An antibody Fv against a DUF732 protein

The binder covers a largely helical surface of the DUF732 domain-containing protein from Xylanimonas cellulosilytica, where aliphatic and aromatic side chains lie among acidic ones.

Target: MAVAAVLVLLTACSDDHAEFIERARASLDEGGNQNVSSMSDDDLADIGTAICLIATTEDPGLFQEAVDRAAIYHEQIGSQDDWDRLLVIAHETLCPEADPG

Starting Fv: VH: EVKLEESGGGLVQPGGSLKLSCAASGFSKVIYYDSWVRQTPDKRLELVAATDWLTWRIYYPDSVKGRFTISRDRAKNTLYLQMSSLKSEDTAMYYCTRIDLRRGPFPKYWGQGTLVTVSA VL: DIVMTQSQKFMSTSVGDRVTVTCKASQNIDDYLAWYQQKPGQSPKGLIYSASNRLSGVPDRFIGSGSGTDFTLTISNVQSGDLAEYFCQQQYSLLSTFGAGTKLELK

Here is the predicted structure of the unmutated complex.
Amino acid sequence: MAVAAVLVLLTACSDDHAEFIERARASLDEGGNQNVSSMSDDDLADIGTAICLIATTEDPGLFQEAVDRAAIYHEQIGSQDDWDRLLVIAHETLCPEADPG
Amino acid sequence: EVKLEESGGGLVQPGGSLKLSCAASGFSKVIYYDSWVRQTPDKRLELVAATDWLTWRIYYPDSVKGRFTISRDRAKNTLYLQMSSLKSEDTAMYYCTRIDLRRGPFPKYWGQGTLVTVSA
Amino acid sequence: DIVMTQSQKFMSTSVGDRVTVTCKASQNIDDYLAWYQQKPGQSPKGLIYSASNRLSGVPDRFIGSGSGTDFTLTISNVQSGDLAEYFCQQQYSLLSTFGAGTKLELK
């Protein structure tokens, strides 16, 4: 139950992520990312959820699942600068309790 | 080929400070989990700092918390360890390690190490 | 902290033998266990992750097994190049910890 519910949350939260998605697209576009136009809202929601789980979870299994999900997008989000901007946006819109470091 | 290269070790007196560097090269555009691991003269291994480059979550064991600070320079792909209030028990070979998250919890890359000696 | 115990500091063996290095965790760590090999004058080198998965380039005579609290690294047909120190590491906690090491040496 718990693992299945977490996986659903990782993949099905695009509507709850509307502000993240809007700001992520804008930020990636402004940064010159050439893959953002081919990414769906669900892809971006998945990224936002994964970032927040990596930043906050104490469950090592959930941490690894979130890392594996984020890693799916490493070619599309290809630069550390892009990831850093997405981290800030996720912190501000999805997981304000996370410490961005 | 991938490479981690530590530097900045040396001889320092108790209470002193050192800043270690770990320069990474040859890695692709991937999400990283990096750490500093030390090996004391009795060969024991201890993680003394860790961070993930994706979320900037930082971890220290109690033995060094408040004395050691991990930081990074994104442009240089370089990780740092600022060590302060050094004690004789901090004498060790300090290794930088990196996990390439592209392929799961996988090969952990190790540098060659840099020696820190804390002696009066 | 999760304490990792390698009860044997030294193990004597001969080329061609089969040896088993043990590692015990102070609490359940599922399969979040790695093994490392360190030869004199070198940095540690990864062998096994997730208790039983060999890293690329590691010979299949290195066999990791176990889950929960009790783990083993078995080296079959020991070669002279396998005479090294072996460390386990739990990766269950974000503040990961290591065993004290087991040195494999010639009889």

All structures here are models, and every effect on binding is a computed estimate that no experiment has tested. Binder residues are marked heavy or light, and unmarked residues belong to the target. Numbering is sequential along each chain and follows no antibody scheme.

Trial 1 changes heavy Val30 to Ser in CDR-H1 and heavy Trp53 to Phe in CDR-H2. The valine grazes target His74 and Gln80, while the tryptophan rests on Gln80 and makes a backbone hydrogen bond to it. The pair is computed to be unfavorable. No reliable pose emerges, so contacts cannot explain the result.

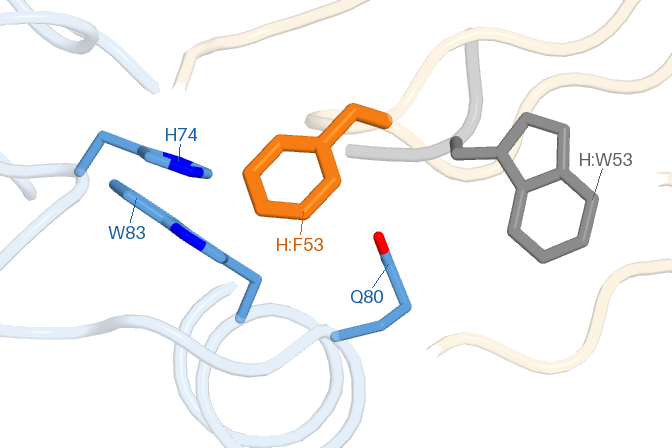
Heavy Trp53 to Phe near target His74, Gln80 and Trp83, with the old side chain gray, the new one orange and target residues blue. These views use one predicted model apiece and draw its polar contacts as dashes; the text follows the consensus of the predictions, so the two can differ.

Trial 2 takes heavy Leu54 to Phe and heavy Arg57 to Met, both in CDR-H2. The leucine lies against Ile51 and Trp83. The arginine touches Ala55, hydrogen bonds to the backbone of Ile54 and Thr57, and forms a salt bridge with Glu58. These substitutions are predicted to be damaging. The pose is uncertain, but methionine cannot supply arginine's charge or hydrogen bond donors, which may contribute.

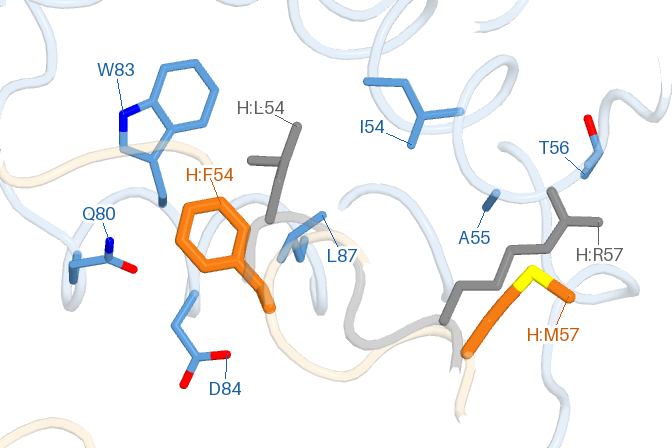
Heavy Leu54 to Phe and heavy Arg57 to Met, with target Ile54, Ala55 and Trp83.

Trial 3 combines heavy Lys29 to Leu, light Tyr32 to Leu and light Leu94 to Ser. The lysine brushes His74, the CDR-L1 tyrosine skims Pro60 and Gly61, and the CDR-L3 leucine packs against Phe63. The set is computed to be unfavorable, leaving the start as the running best. The model finds no dependable placement; small, polar serine may be a poor partner for the Phe63 ring.

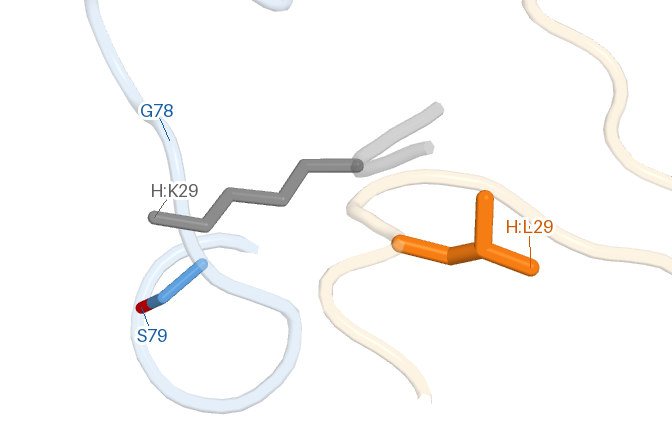
Heavy Lys29 to Leu beside target Gly78 and Ser79.

Trial 4 pairs heavy Val30 to Ser with heavy Phe106 to Arg in CDR-H3. The valine only grazes His74 and Gln80, and the phenylalanine has no consistent contact. This is computed to be favorable, and both substitutions enter the running best. The serine brushes His74, and the arginine has no stable partner. Heavy Lys29 and heavy Arg57 gain hydrogen bonds to the backbone of Gly78 and Ala55, respectively, and heavy Ile31 trades Trp83 for Ala71, so the benefit may be indirect.

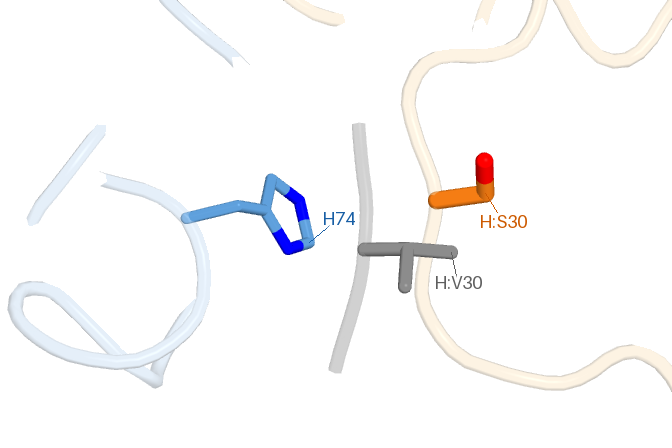
Heavy Val30 to Ser beside target His74.

Trial 5 changes heavy Asp52 to Tyr and light Tyr32 to Leu. The aspartate just reaches Ile54, and the tyrosine sits on Pro60. The pair is predicted to be severely damaging. No trustworthy pose results. Crowding in CDR-H2 and lost packing on Pro60 are both possible causes.

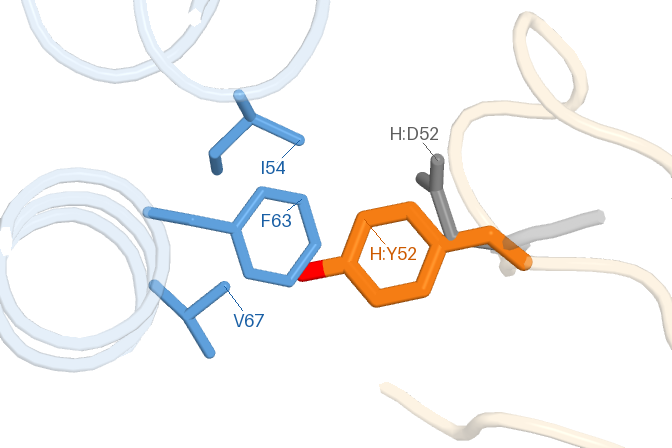
Heavy Asp52 to Tyr near target Ile54, Phe63 and Val67.

Trial 6 takes heavy Lys29 to Asp and light Leu94 to Pro. The lysine hydrogen bonds to the Gly78 backbone, and the leucine meets Phe63. Computed to be highly favorable, this variant becomes the running best. Proline keeps the Phe63 contact, while aspartate holds none. Heavy Leu54 gains Val67, Ala70 and His74, though some packing is lost elsewhere, including heavy Trp56 on Leu87. Proline may stiffen CDR-L3, but its share of the gain cannot be separated.

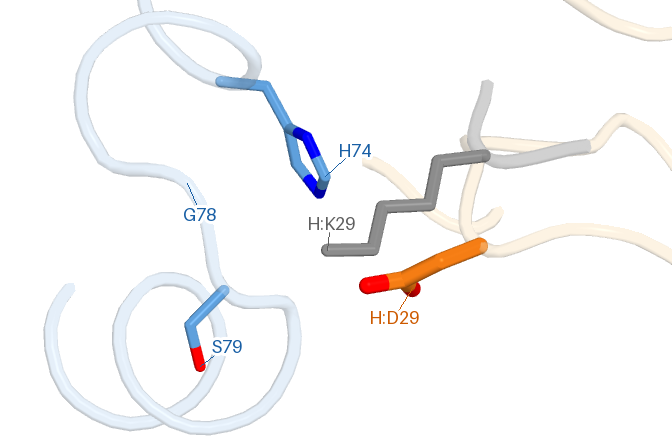
Heavy Lys29 to Asp with target His74, Gly78 and Ser79.

In trial 7, heavy Thr55 to Tyr accompanies heavy Arg57 to Ser. The threonine nestles among Ile51, Ile54 and Ala55, and the arginine bonds to Glu58 and the nearby backbone. The result is computed to be strongly unfavorable. The placement is unresolved; serine is probably too short to replace the arginine's bonds, and tyrosine may be too bulky.

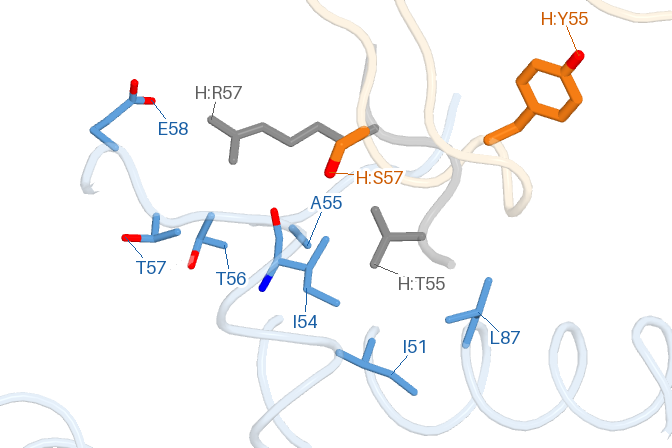
Heavy Thr55 to Tyr and heavy Arg57 to Ser, overlaid on the earlier pose near target Ile51, Ile54, Ala55 and Glu58.

Trial 8 alters three CDR-H2 neighbors: heavy Asp52 to Ile, heavy Trp53 to Phe and heavy Leu54 to Asp. The aspartate grazes Ile54, the tryptophan engages Gln80, and the leucine touches Ile54, Val67, Ala70, His74 and Trp83. The combination is predicted to be advantageous and is carried forward. The pose shifts: heavy Ile52 packs against Ile54 and Phe63, and heavy Phe53 against Ile51, Ile54, Trp83 and Leu87. Heavy Asp54 has no lasting contact, and heavy Thr55 loses its packing. The loop seems to present a different set of nonpolar side chains to the target, so the phenylalanine, also present in trial 1, probably depends on its neighbors.

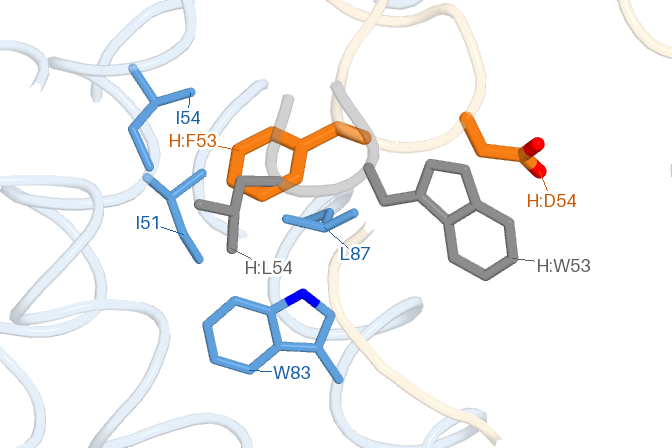
Heavy Leu54 to Asp and heavy Trp53 to Phe near target Ile51, Ile54, Trp83 and Leu87, with the old binder overlaid on the new pose.

Trial 9 changes heavy Thr55 to Asp and heavy Leu101 to Tyr. The threonine now skims Pro100 and Gly101, and the CDR-H3 leucine rests on Val67. The pair is predicted to be tolerated, with about no change, and is not kept. Tyrosine preserves the Val67 contact, and aspartate makes a backbone-to-backbone hydrogen bond with Gly101. A bond to the target's last residue, which may be mobile, perhaps adds little.

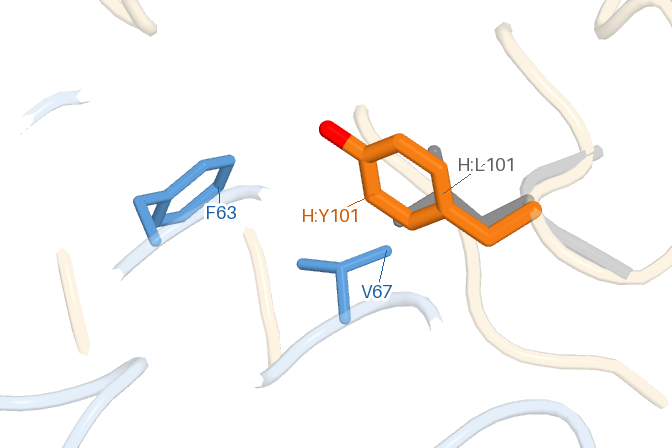
Heavy Leu101 to Tyr beside target Phe63 and Val67.

Trial 10 combines heavy Ile31 to Phe, heavy Phe53 to Leu and light Pro94 to His. The isoleucine touches Ala70, His74 and Trp83, the phenylalanine occupies the patch around Ile54 and Leu87, and the proline meets Phe63. Together they are computed to be very unfavorable. Heavy Phe31 and light His94 retain the old partners, but heavy Leu53 makes no regular contact, heavy Ile52 loses Ile54 and heavy Arg102 loses His74. Vacating the nonpolar patch is a likely cost.

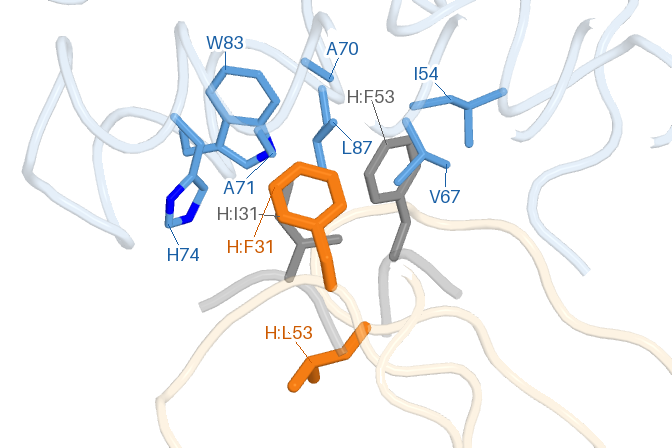
Heavy Ile31 to Phe and heavy Phe53 to Leu, with target Ile54, Ala70, His74, Trp83 and Leu87.

Trial 11 takes heavy Ser30 to Thr and light Pro94 to Glu. The serine lightly touches His74 and Gln80, and the proline lies on Phe63. This is predicted to be highly damaging. The model settles on no clear pose, though a charge placed against Phe63 could be costly to strip of water.

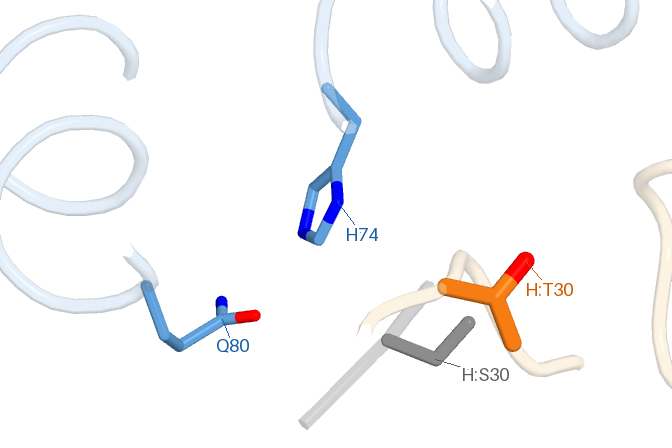
Heavy Ser30 to Thr near target His74 and Gln80.

Trial 12 changes heavy Ser30 to Val and heavy Thr55 to Gly. Both old residues make only glancing contacts, the serine with His74 and Gln80 and the threonine with Pro100 and Gly101. The variant is computed to be unfavorable. Valine grazes Gln80 and glycine has no partner. Heavy Trp56 gains Ile54 and Trp83, while heavy Ile31 loses Ala70 and heavy Ile52 loses Ile54, suggesting that peripheral residues influence how the loops sit.

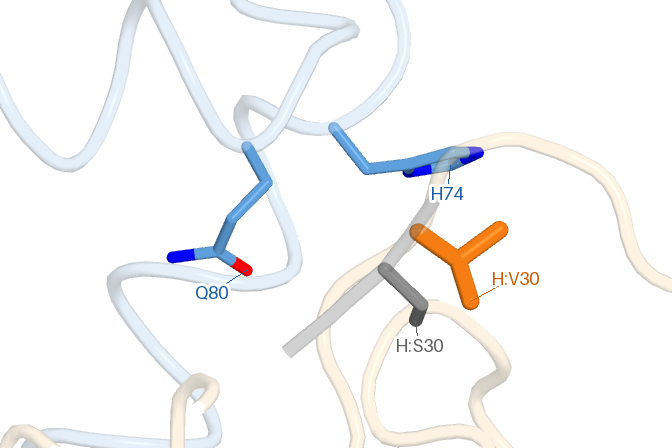
Heavy Ser30 to Val near target His74 and Gln80.

Trial 13 pairs heavy Ser30 to Asn with heavy Arg102 to Leu. The serine borders His74 and Gln80; the CDR-H3 arginine lies along Ala71, His74 and Glu75 and hydrogen bonds to His74. The pair is predicted to be severely damaging. Asparagine hydrogen bonds to Trp83, and leucine contacts Ala70, Ala71 and Trp83, but heavy Ile31 loses Ala70 and His74. The new contacts apparently fail to make up for those lost around His74.

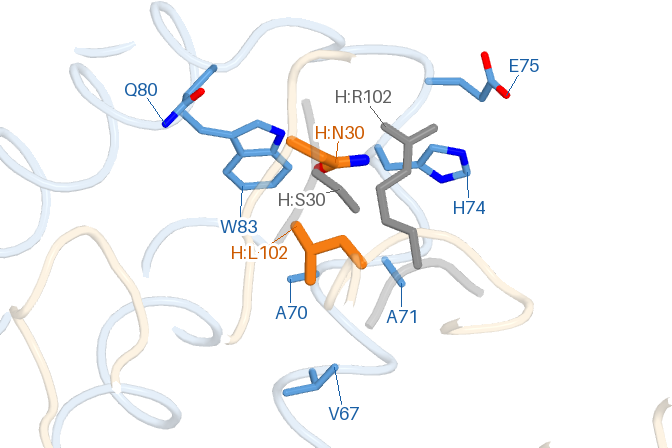
Heavy Arg102 to Leu and heavy Ser30 to Asn, with target Ala70, Ala71, His74, Glu75 and Trp83.

Trial 14 combines heavy Asp29 to Ser, heavy Leu101 to Gly and light Tyr32 to Leu. The old side chains rest on Gln80, Val67 and Gln64, respectively. This set is computed to be strongly unfavorable. No reliable complex is modeled. Shrinking all three plausibly removes too much packing, and glycine may also loosen CDR-H3.

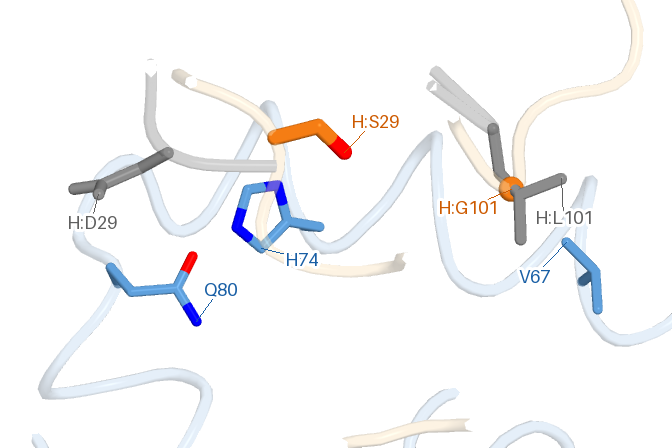
Heavy Leu101 to Gly and heavy Asp29 to Ser, with target Val67, His74 and Gln80.

Trial 15 takes heavy Arg57 to Met and light Tyr32 to Arg. The arginine pairs with Glu58 and bonds to the backbone of Ile54, Ala55 and Thr57, while the tyrosine leans on Gln64. The substitutions are predicted to be very damaging. As in trials 2 and 7, the pose is undetermined, consistent with heavy Arg57 being an anchor, although none of these changes it alone.

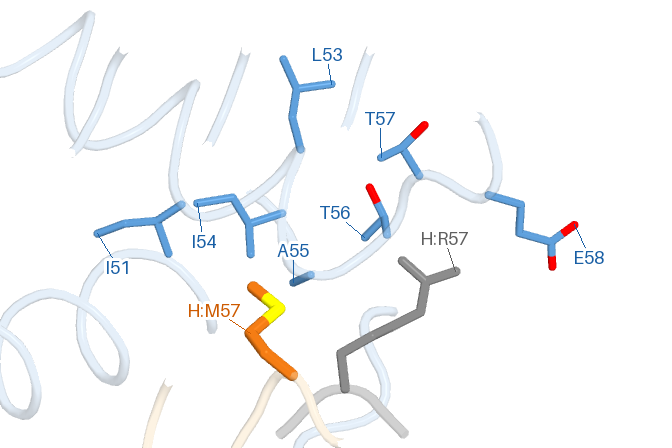
Heavy Arg57 to Met beside target Ile54, Ala55, Thr57 and Glu58.

Trial 16 changes heavy Ser30 to Val, heavy Ile52 to Phe and heavy Phe53 to Trp. The serine skims His74 and Gln80, the isoleucine touches Ile54 and Phe63, and the phenylalanine spans Ile51, Ile54, Trp83 and Leu87. The outcome is computed to be highly unfavorable. Heavy Val30 reaches Gly78, Ser79 and Trp83, heavy Phe52 exchanges Phe63 for Val67, and heavy Trp53 keeps only Trp83 and Leu87. The larger rings may fit this patch less closely.

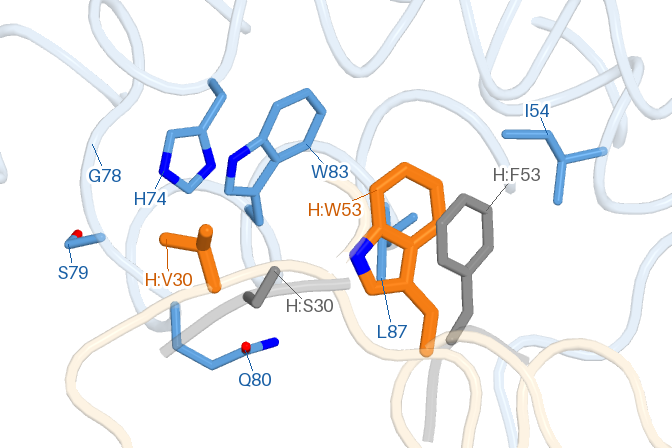
Heavy Phe53 to Trp and heavy Ser30 to Val, with target Ile54, Gly78, Ser79, Trp83 and Leu87.

Trial 17 pairs heavy Tyr33 to Met with heavy Leu101 to Tyr. The CDR-H1 tyrosine has no persistent contact, and the leucine sits on Val67. Predicted to be advantageous, the pair joins the running best. Methionine reaches Phe63, the new tyrosine keeps Val67, heavy Trp56 gains Ala98 and heavy Ile58 gains Gly101. Flexible, nonpolar methionine may suit the Phe63 ring. Trial 9 fits that reading, but its own second substitution prevents a clean comparison.

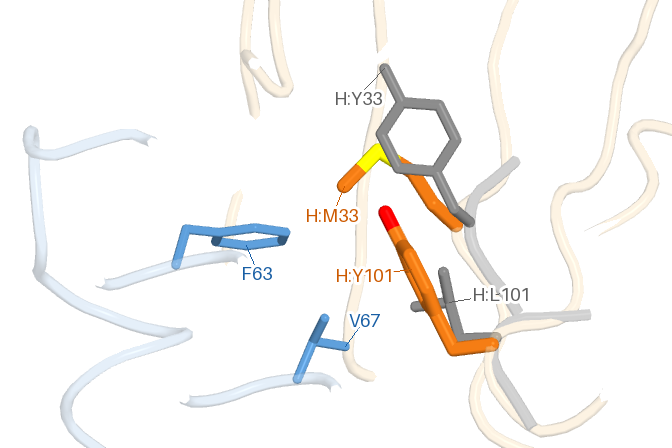
Heavy Leu101 to Tyr and heavy Tyr33 to Met beside target Phe63 and Val67.

Trial 18 takes heavy Ile52 to Val and heavy Tyr101 to Asp. The old residues pack against Ile54 and Val67, respectively. This is computed to be strongly unfavorable. Valine only grazes Ile54 and Phe63, and aspartate meets Ala71 in place of Val67. Heavy Met33 loses Phe63, and heavy Phe53 trades Ile51 for Trp83. A shorter side chain and a charged one probably cover this nonpolar surface poorly.

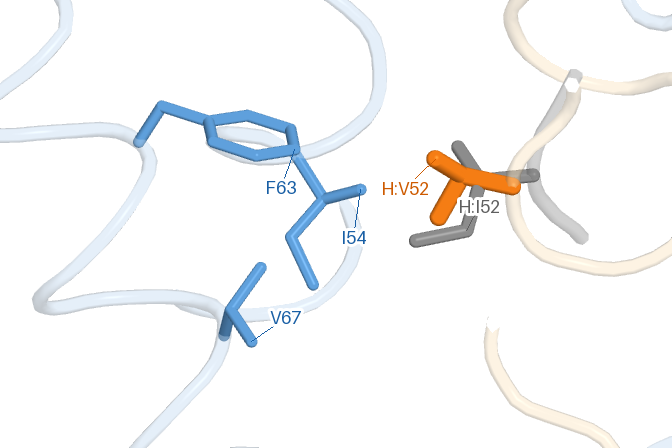
Heavy Ile52 to Val near target Ile54, Phe63 and Val67.

The best design overall comes from trial 17. It carries heavy Asp29, Ser30, Met33, Ile52, Phe53, Asp54, Tyr101 and Arg106, along with light Pro94. It is computed to be far more favorable than the start, and its interface is modeled with confidence.

Final Fv: VH: EVKLEESGGGLVQPGGSLKLSCAASGFSDSIYMDSWVRQTPDKRLELVAATIFDTWRIYYPDSVKGRFTISRDRAKNTLYLQMSSLKSEDTAMYYCTRIDYRRGPRPKYWGQGTLVTVSA VL: DIVMTQSQKFMSTSVGDRVTVTCKASQNIDDYLAWYQQKPGQSPKGLIYSASNRLSGVPDRFIGSGSGTDFTLTISNVQSGDLAEYFCQQQYSPLSTFGAGTKLELK

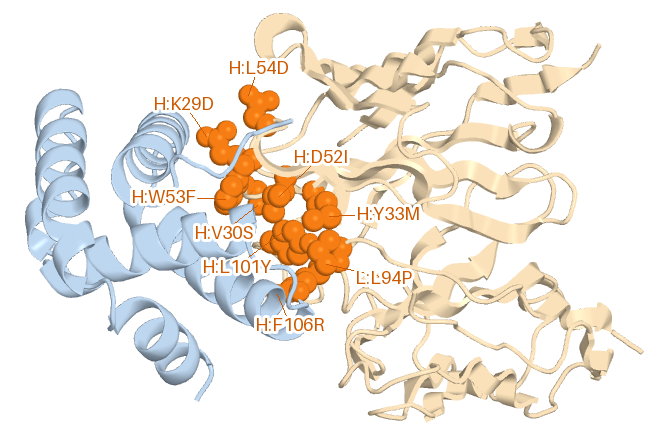
The final complex, with the target pale blue, the binder pale orange and side chains that differ from the start as orange spheres.

The predictions favor closely fitted nonpolar side chains across this target's helices: heavy Ile52 on Ile54, heavy Phe53 among Ile51, Ile54 and Leu87, and heavy Ile31 on Ala70, His74 and Trp83. Heavy Trp56, never varied, spreads from Ile51 to Pro100. Val67 accepts leucine or tyrosine at heavy position 101, and Phe63 is covered by heavy Met33 and light Pro94.

Around that center, the favored design meets the acidic target with arginines. Heavy Arg57 holds Glu58 and the adjacent backbone, heavy Arg102 bonds to His74, heavy Arg106 reaches Asp68 and Gln64 in the final model, and heavy Arg74 in the framework pairs with Asp81 and Asp84. At the edges, small heavy Ser30 makes a backbone hydrogen bond to Gln80, light Tyr32 rests on Gln64, and light Tyr92 covers Pro60 and Gly61.

The predictions argue against replacing heavy Arg57, heavy Arg102 or light Tyr32, resizing heavy Ile52 or heavy Phe53, enlarging heavy Ser30, putting glycine or aspartate at heavy position 101, or making light position 94 polar. Every trial changes several residues, so each preference is an inference from combinations.